The target is an aspartate/homoserine dehydrogenase NAD-binding domain-containing protein from Thioalkalivibrio, possibly just one domain of it: MAIQIAIVGLGRVGGRFLELLLDSDTPGMEISAVSEQGDTDGRKLAQARGIPVESVEEILARGDQVDVVYDLTGQAEVRQRLREGMQRGGNCHTVVAPEVMAHLTWSLLTHEAPPDVHANMGY

The starting binder is a nanobody: QVQLQESGGGLVQAGGSLRLSCAASGSISSFIFNGWYRQAPGKQRELLASISKNGNTYYADSVKDRFTISRDNAKNTVYLQINSLKPEDTAVYYCNSERSLSAFSYEDYWGQGTQVTVSS

The predicted pose of the binder on its target:
């Protein structure tokens, strides 16, 4: 019954967000899969914790078994692919969450302001 | 380069059924999504059904309960069973397949199409 979360992009923002979620040990959520192109610290963390590292397409193929996909890549092409993939699959369940939602989640979990990370107006 | 070839179209009376096949020139196990689309003259191509490698399926409301998508990895073929056909189902039917190129990119393939004509 856990909320199933996927994280697309494990760079500076996504890697820290993954650390936060894993360290929080919050009941009722699980990280189903992550996606990252590079050999980032976030990718290594996911691998060390046994979290599947998948392509965006493989995450989309999970369908409504994923509740939330955090898109933390800052790449317009990735965000568009996620939205189109949800529509083409008829997936009306999965929510694609932008970086601001990760910041909100950060604030709620830590009771502190999110890190001051400079991001383009990408959402 | 993978090629997709549709077959199984033709002329059928209203209320009839057809089974469309989409044969791939190579293994379909690498495809993450397979789908069927149709396009009637003067209309936009519409998605009818899709199936993921994980077995998750989608159907458009217009064809839900009448159409069934399936895939057979051993035969490298994707099927669309189309039942209770109506004249408004008349169109060219296309199969489409998608696979990953990288973590954030993919490519897709399209067949040439097969004509389905439903007479009243």

The site centers on the target's helical stretches around Glu57 to Arg62 and Glu77 to Gly89, plus the adjoining loops. Numbering is sequential along each chain. Every structure and outcome here is computed; nothing is measured. Each candidate mutates the working design, the best binder so far, and is compared with it.

## Candidate 1

Problem: Would leucine in place of Phe33 and histidine in place of Ser100 make the binder better?

Solution: Probably not; it looks far worse. In the starting binder, Phe33 in CDR1 rests on the target's Leu60 and Ala61, and Ser100 in CDR3 hydrogen-bonds to the target's Ser55. The candidate has no reliable placement, so either lost interaction could be responsible.

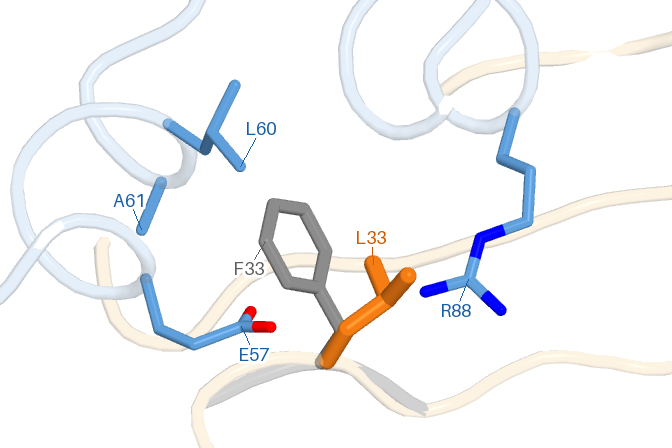
Leucine in place of Phe33, overlaid on the earlier pose near the target's Leu60 and Ala61, with the old side chain gray, the new one orange and target residues blue. In every panel, a dashed line is a polar contact in that particular model; the discussion ignores those that don't recur across predictions.

## Candidate 2

Problem: What do valine in place of Ile32 and tyrosine in place of Glu98 do to affinity?

Solution: They are predicted to lower it. Ile32 in CDR1 touches the target's Glu57 and Glu58, while the shorter valine reaches only Glu57. Tyr98 in CDR3 gives up glutamate's salt bridges to the target's Arg81 and Arg88, lying instead against Glu84, Gly85 and Arg88. The binder shifts, and neither mutation can be blamed alone.

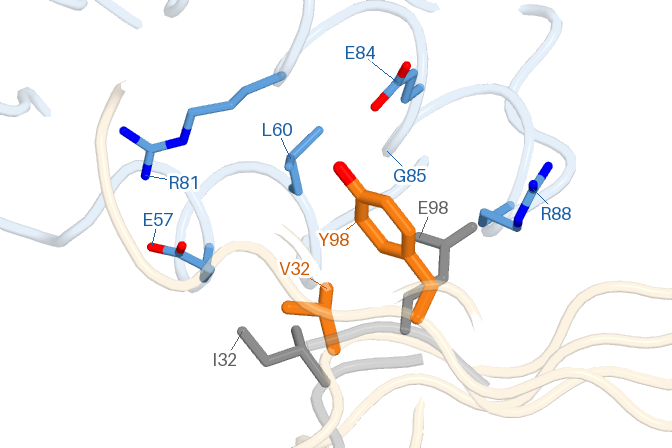
Valine in place of Ile32 and tyrosine in place of Glu98 near the target's Glu57, Glu84 and Arg88, with the old binder overlaid on the new pose.

## Candidate 3

Problem: What's the verdict on glycine in place of Asn54 and leucine in place of Phe104?

Solution: Unfavorable: much weaker predicted binding, with no dependable pose. Asn54 in CDR2 sits against the target's Ala61, and Phe104 in CDR3 nestles among target residues including Val8, Val56 and Val78. Shrinking both side chains plausibly removes too much packing.

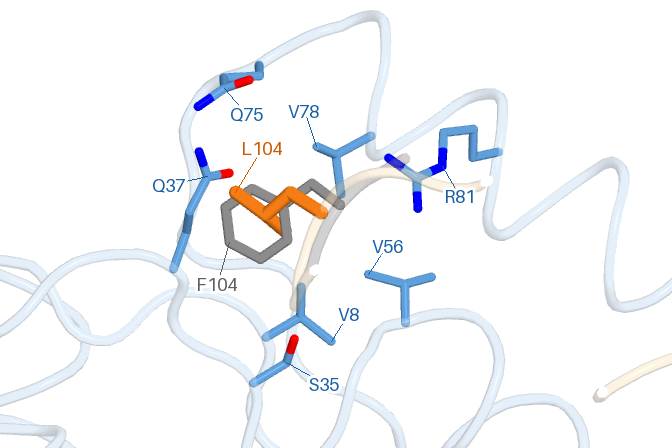
Leucine in place of Phe104 near the target's Val8, Val56 and Val78.

## Candidate 4

Problem: Do isoleucine in place of Lys53, tyrosine in place of Glu98 and alanine in place of Ser105 impair binding?

Solution: No, predicted binding improves, and this becomes the working design. Tyr98 again trades salt bridges for packing on the target's Glu84, Gly85 and Arg88, and no longer holds a negative charge near Glu57. The binder shifts, bringing its Phe33 onto the target's Gly85 and Arg88. Binder position 53 goes from grazing the target's Glu58 to grazing Ala61, and 105 makes no lasting contact either way. Tyr98 also appears in the losing Candidate 2, so its companions evidently matter.

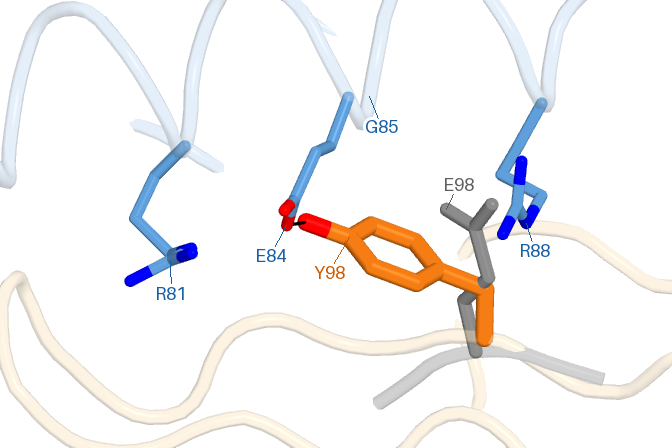
Tyrosine in place of Glu98 near the target's Glu84, Gly85 and Arg88, with the old binder overlaid on the new pose.

## Candidate 5

Problem: Are leucine in place of Phe33 and threonine in place of Ser50 a help, a hindrance or neither?

Solution: A large predicted hindrance, leaving the pose uncertain. Phe33 now spans the target's Leu60, Gly85, Arg88 and Gly89, while Ser50 in CDR2 hydrogen-bonds to the backbone of Arg88. Leucine may cover this glycine-rich surface less well than a flat ring, and threonine's extra methyl may crowd it.

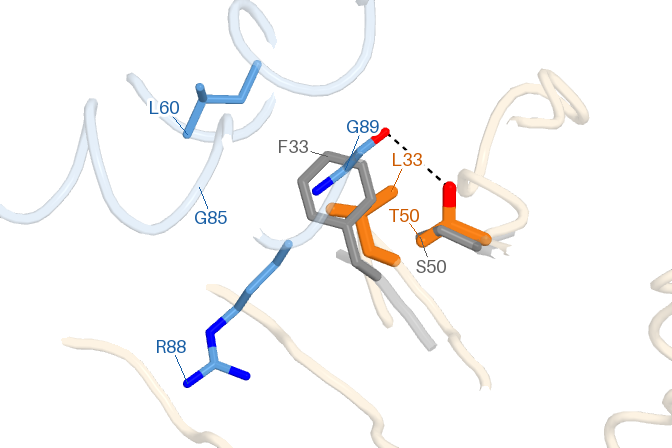
Leucine in place of Phe33 and threonine in place of Ser50 near the target's Leu60, Arg88 and Gly89.

## Candidate 6

Problem: Would threonine in place of Ser52, arginine in place of Tyr58 and glycine in place of Ser100 improve the binder?

Solution: Probably not; it looks far worse. In CDR2, Tyr58 leans on the target's Gly90 and Ser52 brushes Ala61; Ser100 only skims the target's Glu57 and Arg81. No convincing pose emerges, and these light contacts do not explain why.

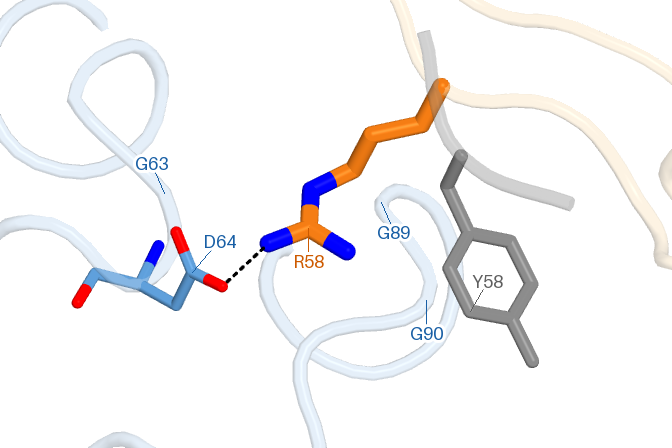
Arginine in place of Tyr58 near the target's Asp64 and Gly90.

## Candidate 7

Problem: What do leucine in place of Tyr58 and alanine in place of Leu101 do to affinity?

Solution: They are expected to raise it, and both enter the working design. Where tyrosine meets the target's Gly90, Leu58 fits against Asp64 and Asn91. Position 101 in CDR3 remains marginal. The binder's Ser52 gains a hydrogen bond to the target's Ala61 backbone, and Ser50 switches its bond from Arg88 to Gly89. The smaller side chains may let CDR2 settle better.

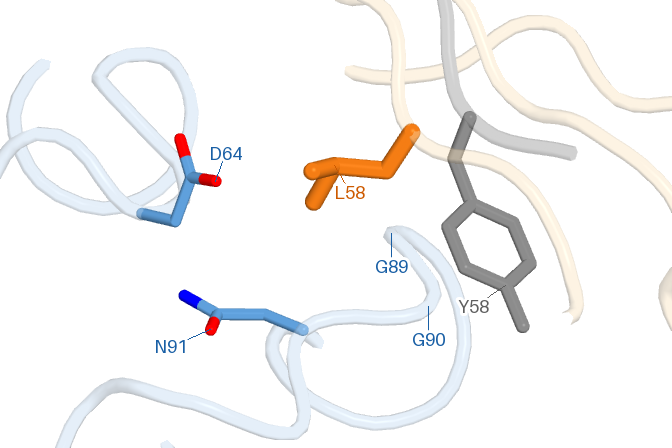
Leucine in place of Tyr58 near the target's Asp64, Gly90 and Asn91.

## Candidate 8

Problem: What's the verdict on aspartate in place of Ser50 and leucine in place of Ile53?

Solution: Unfavorable: far weaker predicted binding and no settled pose. Ile53 hardly meets the target, so suspicion falls on Ser50, which bonds to the target's Gly89 backbone. Unlike serine, charged aspartate cannot donate a hydrogen bond to a carbonyl.

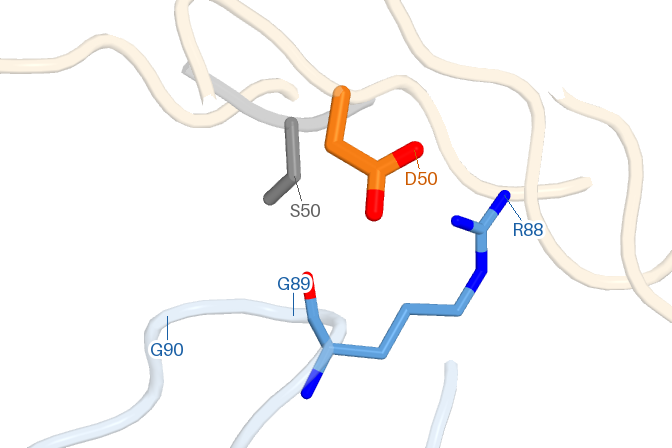
Aspartate in place of Ser50 near the target's Arg88, Gly89 and Gly90.

## Candidate 9

Problem: Do isoleucine in place of Ser100 and aspartate in place of Ser102 impair binding?

Solution: Yes, predicted binding is impaired. Ile100 presses more fully on the target's Glu57, but Asp102 loses serine's faint contact with Arg81 and forms no salt bridge. The binder's Phe33 also leaves the target's Leu60, which may outweigh the added packing.

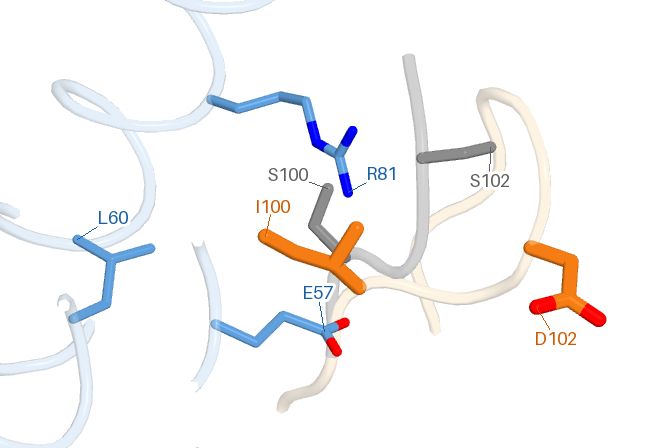
Isoleucine in place of Ser100 and aspartate in place of Ser102 near the target's Glu57 and Arg81.

## Candidate 10

Problem: Do glutamate in place of Leu58 and serine in place of Ala103 help, hinder or neither?

Solution: They are predicted to hinder greatly, and the binder cannot be placed reliably. Leu58 lies against the target's Asp64 and Asn91, and Ala103 in CDR3 against Glu77. Glutamate beside Asp64 would pair like charges, a plausible cause.

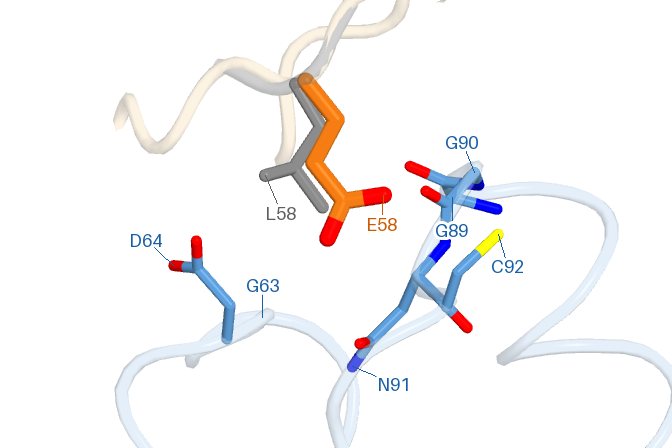
Glutamate in place of Leu58, overlaid on the earlier pose near the target's Asp64 and Asn91.

## Candidate 11

Problem: Would glutamate in place of Ser52 and asparagine in place of Asp108 make the binder better?

Solution: Probably not; it looks much worse, with no trustworthy pose. Ser52 bonds to the target's Ala61 backbone, where glutamate is probably too large. Asp108 in CDR3 forms a salt bridge with the target's Arg88, which neutral asparagine cannot keep.

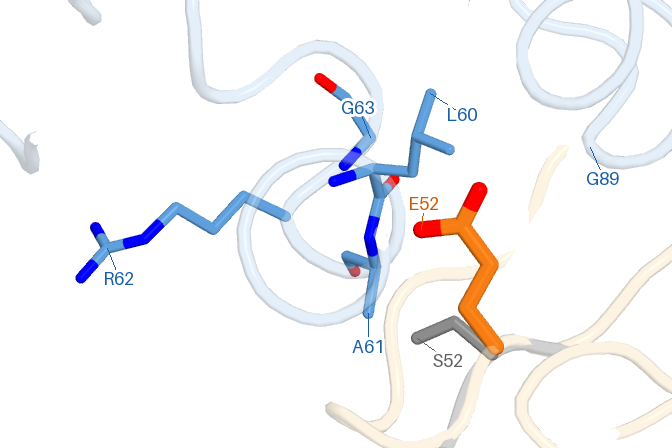
Glutamate in place of Ser52, overlaid on the earlier pose near the target's Ala61 and Arg62.

## Candidate 12

Problem: What do valine in place of Ile32 and aspartate in place of Asn54 do to affinity?

Solution: They lower predicted affinity sharply, and the pose is unresolved. Ile32 contacts the target's Glu57, and Asn54 contacts Ala61. Valine shortens one side chain, while aspartate may bring an unwelcome charge toward an acidic helix.

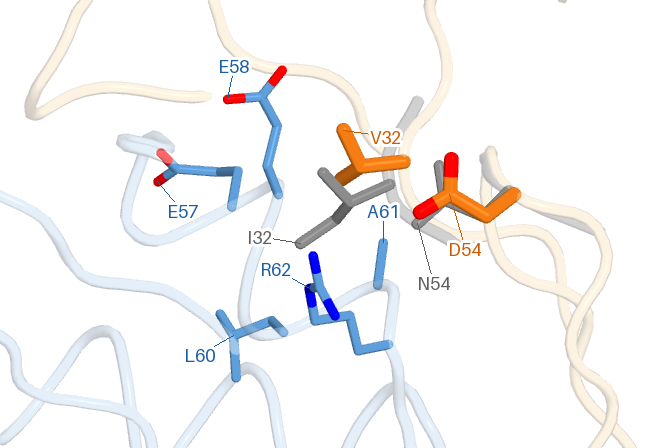
Valine in place of Ile32 and aspartate in place of Asn54, overlaid on the earlier pose near the target's Glu57, Glu58 and Ala61.

## Candidate 13

Problem: What's the verdict on arginine in place of Asn56 and glutamate in place of Phe104?

Solution: Favorable: stronger predicted binding, so both are carried forward. Asn56 in CDR2 merely skirts the target from Ala61 to Gln65, whereas the long, positive arginine forms a salt bridge with Asp64 and lies along Gln65. Phe104 has by now lost steady target contact, and Glu104 makes none. The binder's Ser100 and Ala101 also gain backbone hydrogen bonds, so the salt bridge may be only part of the gain.

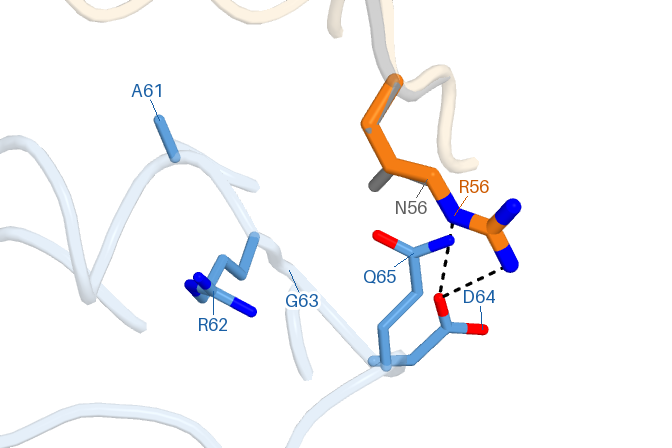
Arginine in place of Asn56 near the target's Asp64 and Gln65.

## Candidate 14

Problem: Do valine in place of Ile32 and glycine in place of Ser102 impair binding?

Solution: Yes, severely, according to the prediction. Val32 still touches the target's Glu57, but Gly102 drops serine's slight contacts with Glu77 and Arg81. The binder's Ser100 loses its backbone bonds to both Glu57 and Arg81, and Ala101 its bond to Glu57. Glycine may loosen CDR3, though valine appears in the losing Candidates 2 and 12 too.

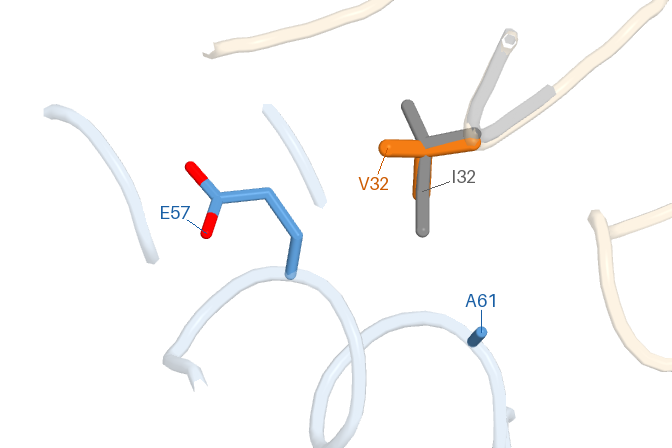
Valine in place of Ile32 near the target's Glu57 and Ala61.

## Candidate 15

Problem: Are glutamate in place of Ser52 and aspartate in place of Ala101 a help, a hindrance or neither?

Solution: A major predicted hindrance, with no clear pose. Glutamate again removes the hydroxyl bonded to the target's Ala61. Ala101 bonds through its backbone to the target's Glu57 and Arg81, and aspartate there might repel Glu57.

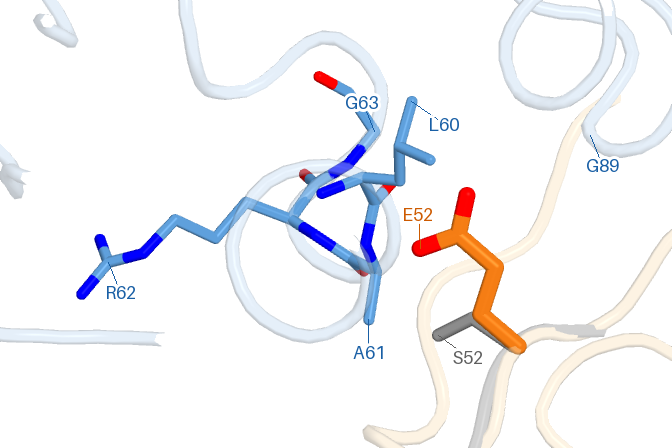
Glutamate in place of Ser52, overlaid on the earlier pose near the target's Leu60 and Ala61.

## Candidate 16

Problem: Would histidine in place of Ser50 and arginine in place of Ala103 improve the binder?

Solution: Probably not; it looks far worse. His50 keeps the bond to the target's Gly89, and Arg103 turns a glancing contact with Glu77 into a salt bridge. Yet the binder's Phe33 leaves the target's Leu60 and Gly85, and Leu58 leaves Asp64. The added bulk may pry the central packing apart.

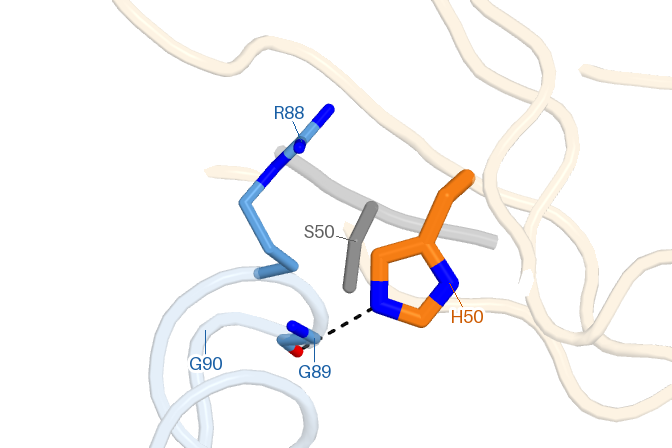
Histidine in place of Ser50 near the target's Arg88, Gly89 and Gly90.

## Candidate 17

Problem: What do tyrosine in place of Leu58 and glutamate in place of Tyr98 do to affinity?

Solution: They are expected to lower it greatly, leaving the placement in doubt. Both restore starting residues, giving up Leu58's fit against the target's Asp64 and Asn91 and Tyr98's against Glu84 and Arg88. The original side chains may no longer suit the shifted interface.

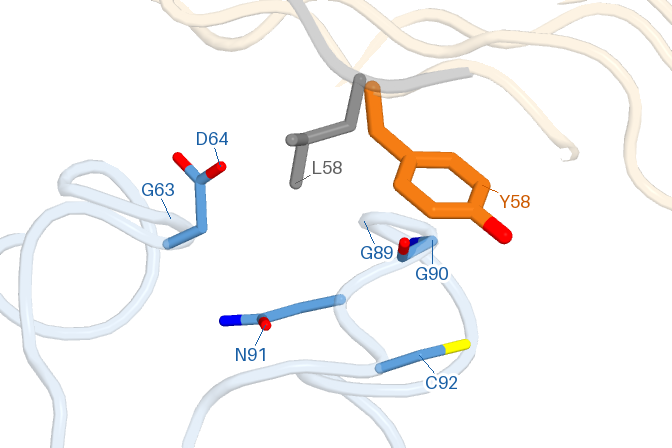
Tyrosine in place of Leu58, overlaid on the earlier pose near the target's Asp64 and Asn91.

## Candidate 18

Problem: What's the verdict on glutamate in place of Asn96 and tyrosine in place of Asp108?

Solution: Unfavorable: much weaker predicted binding and no credible pose. Tyrosine removes Asp108's salt bridge with the target's Arg88. Asn96 in CDR3 only grazes that arginine, and an acid there apparently cannot compensate.

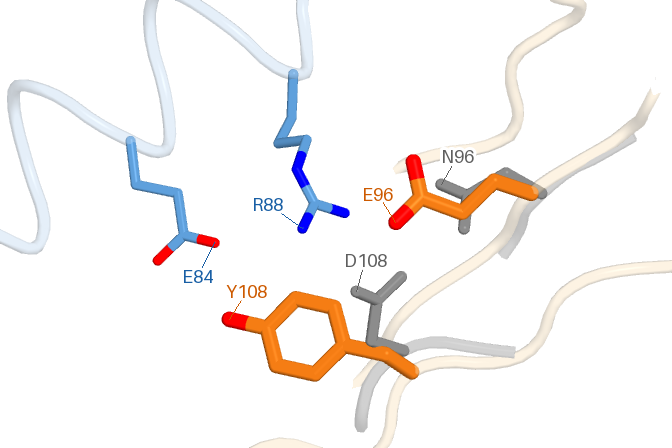
Glutamate in place of Asn96 and tyrosine in place of Asp108, overlaid on the earlier pose near the target's Glu84 and Arg88.

## The final design

The best design is Candidate 13, predicted to bind far better than the start and with a confidently modelled interface. It carries the new residues Ile53, Arg56, Leu58, Tyr98, Ala101, Glu104 and Ala105.

Final sequence: QVQLQESGGGLVQAGGSLRLSCAASGSISSFIFNGWYRQAPGKQRELLASISINGRTLYADSVKDRFTISRDNAKNTVYLQINSLKPEDTAVYYCNSYRSASAEAYEDYWGQGTQVTVSS

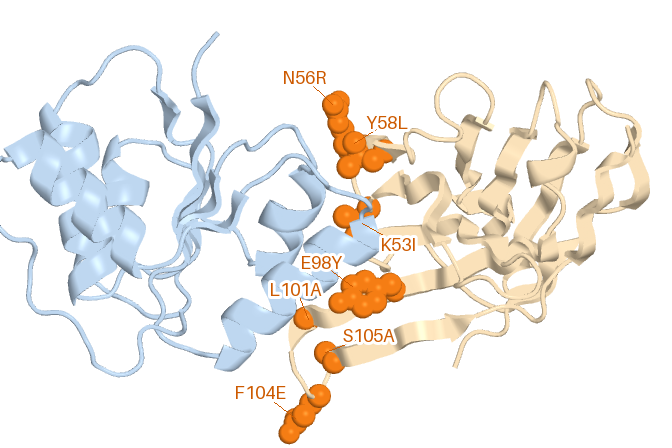
The final complex, with the target pale blue, the binder pale orange and side chains that differ from the start as orange spheres.

## What the target wants

Because mutations always come in groups, each preference is an inference. The predictions favor aromatic packing at the center, with the binder's Phe33 across the target's Leu60, Gly85, Arg88 and Gly89, and its Tyr98 and Tyr106 against Glu84 and Arg88. They favor small hydrogen-bonding side chains at binder positions 50, 52 and 54, facing the target's backbone at Gly89 and Ala61.

Around these, they favor the binder's Arg56 and Leu58 beside the target's Asp64, its Asp108 paired with Arg88, its Ile32 on Glu57, and a CDR3 backbone at 100 and 101 that reaches Glu57 and Arg81. They disfavor extra bulk at binder positions 50 and 52, acids at 50, 52, 54 or 58, smaller side chains at 32 or 33, and any new contact bought at the expense of the central packing.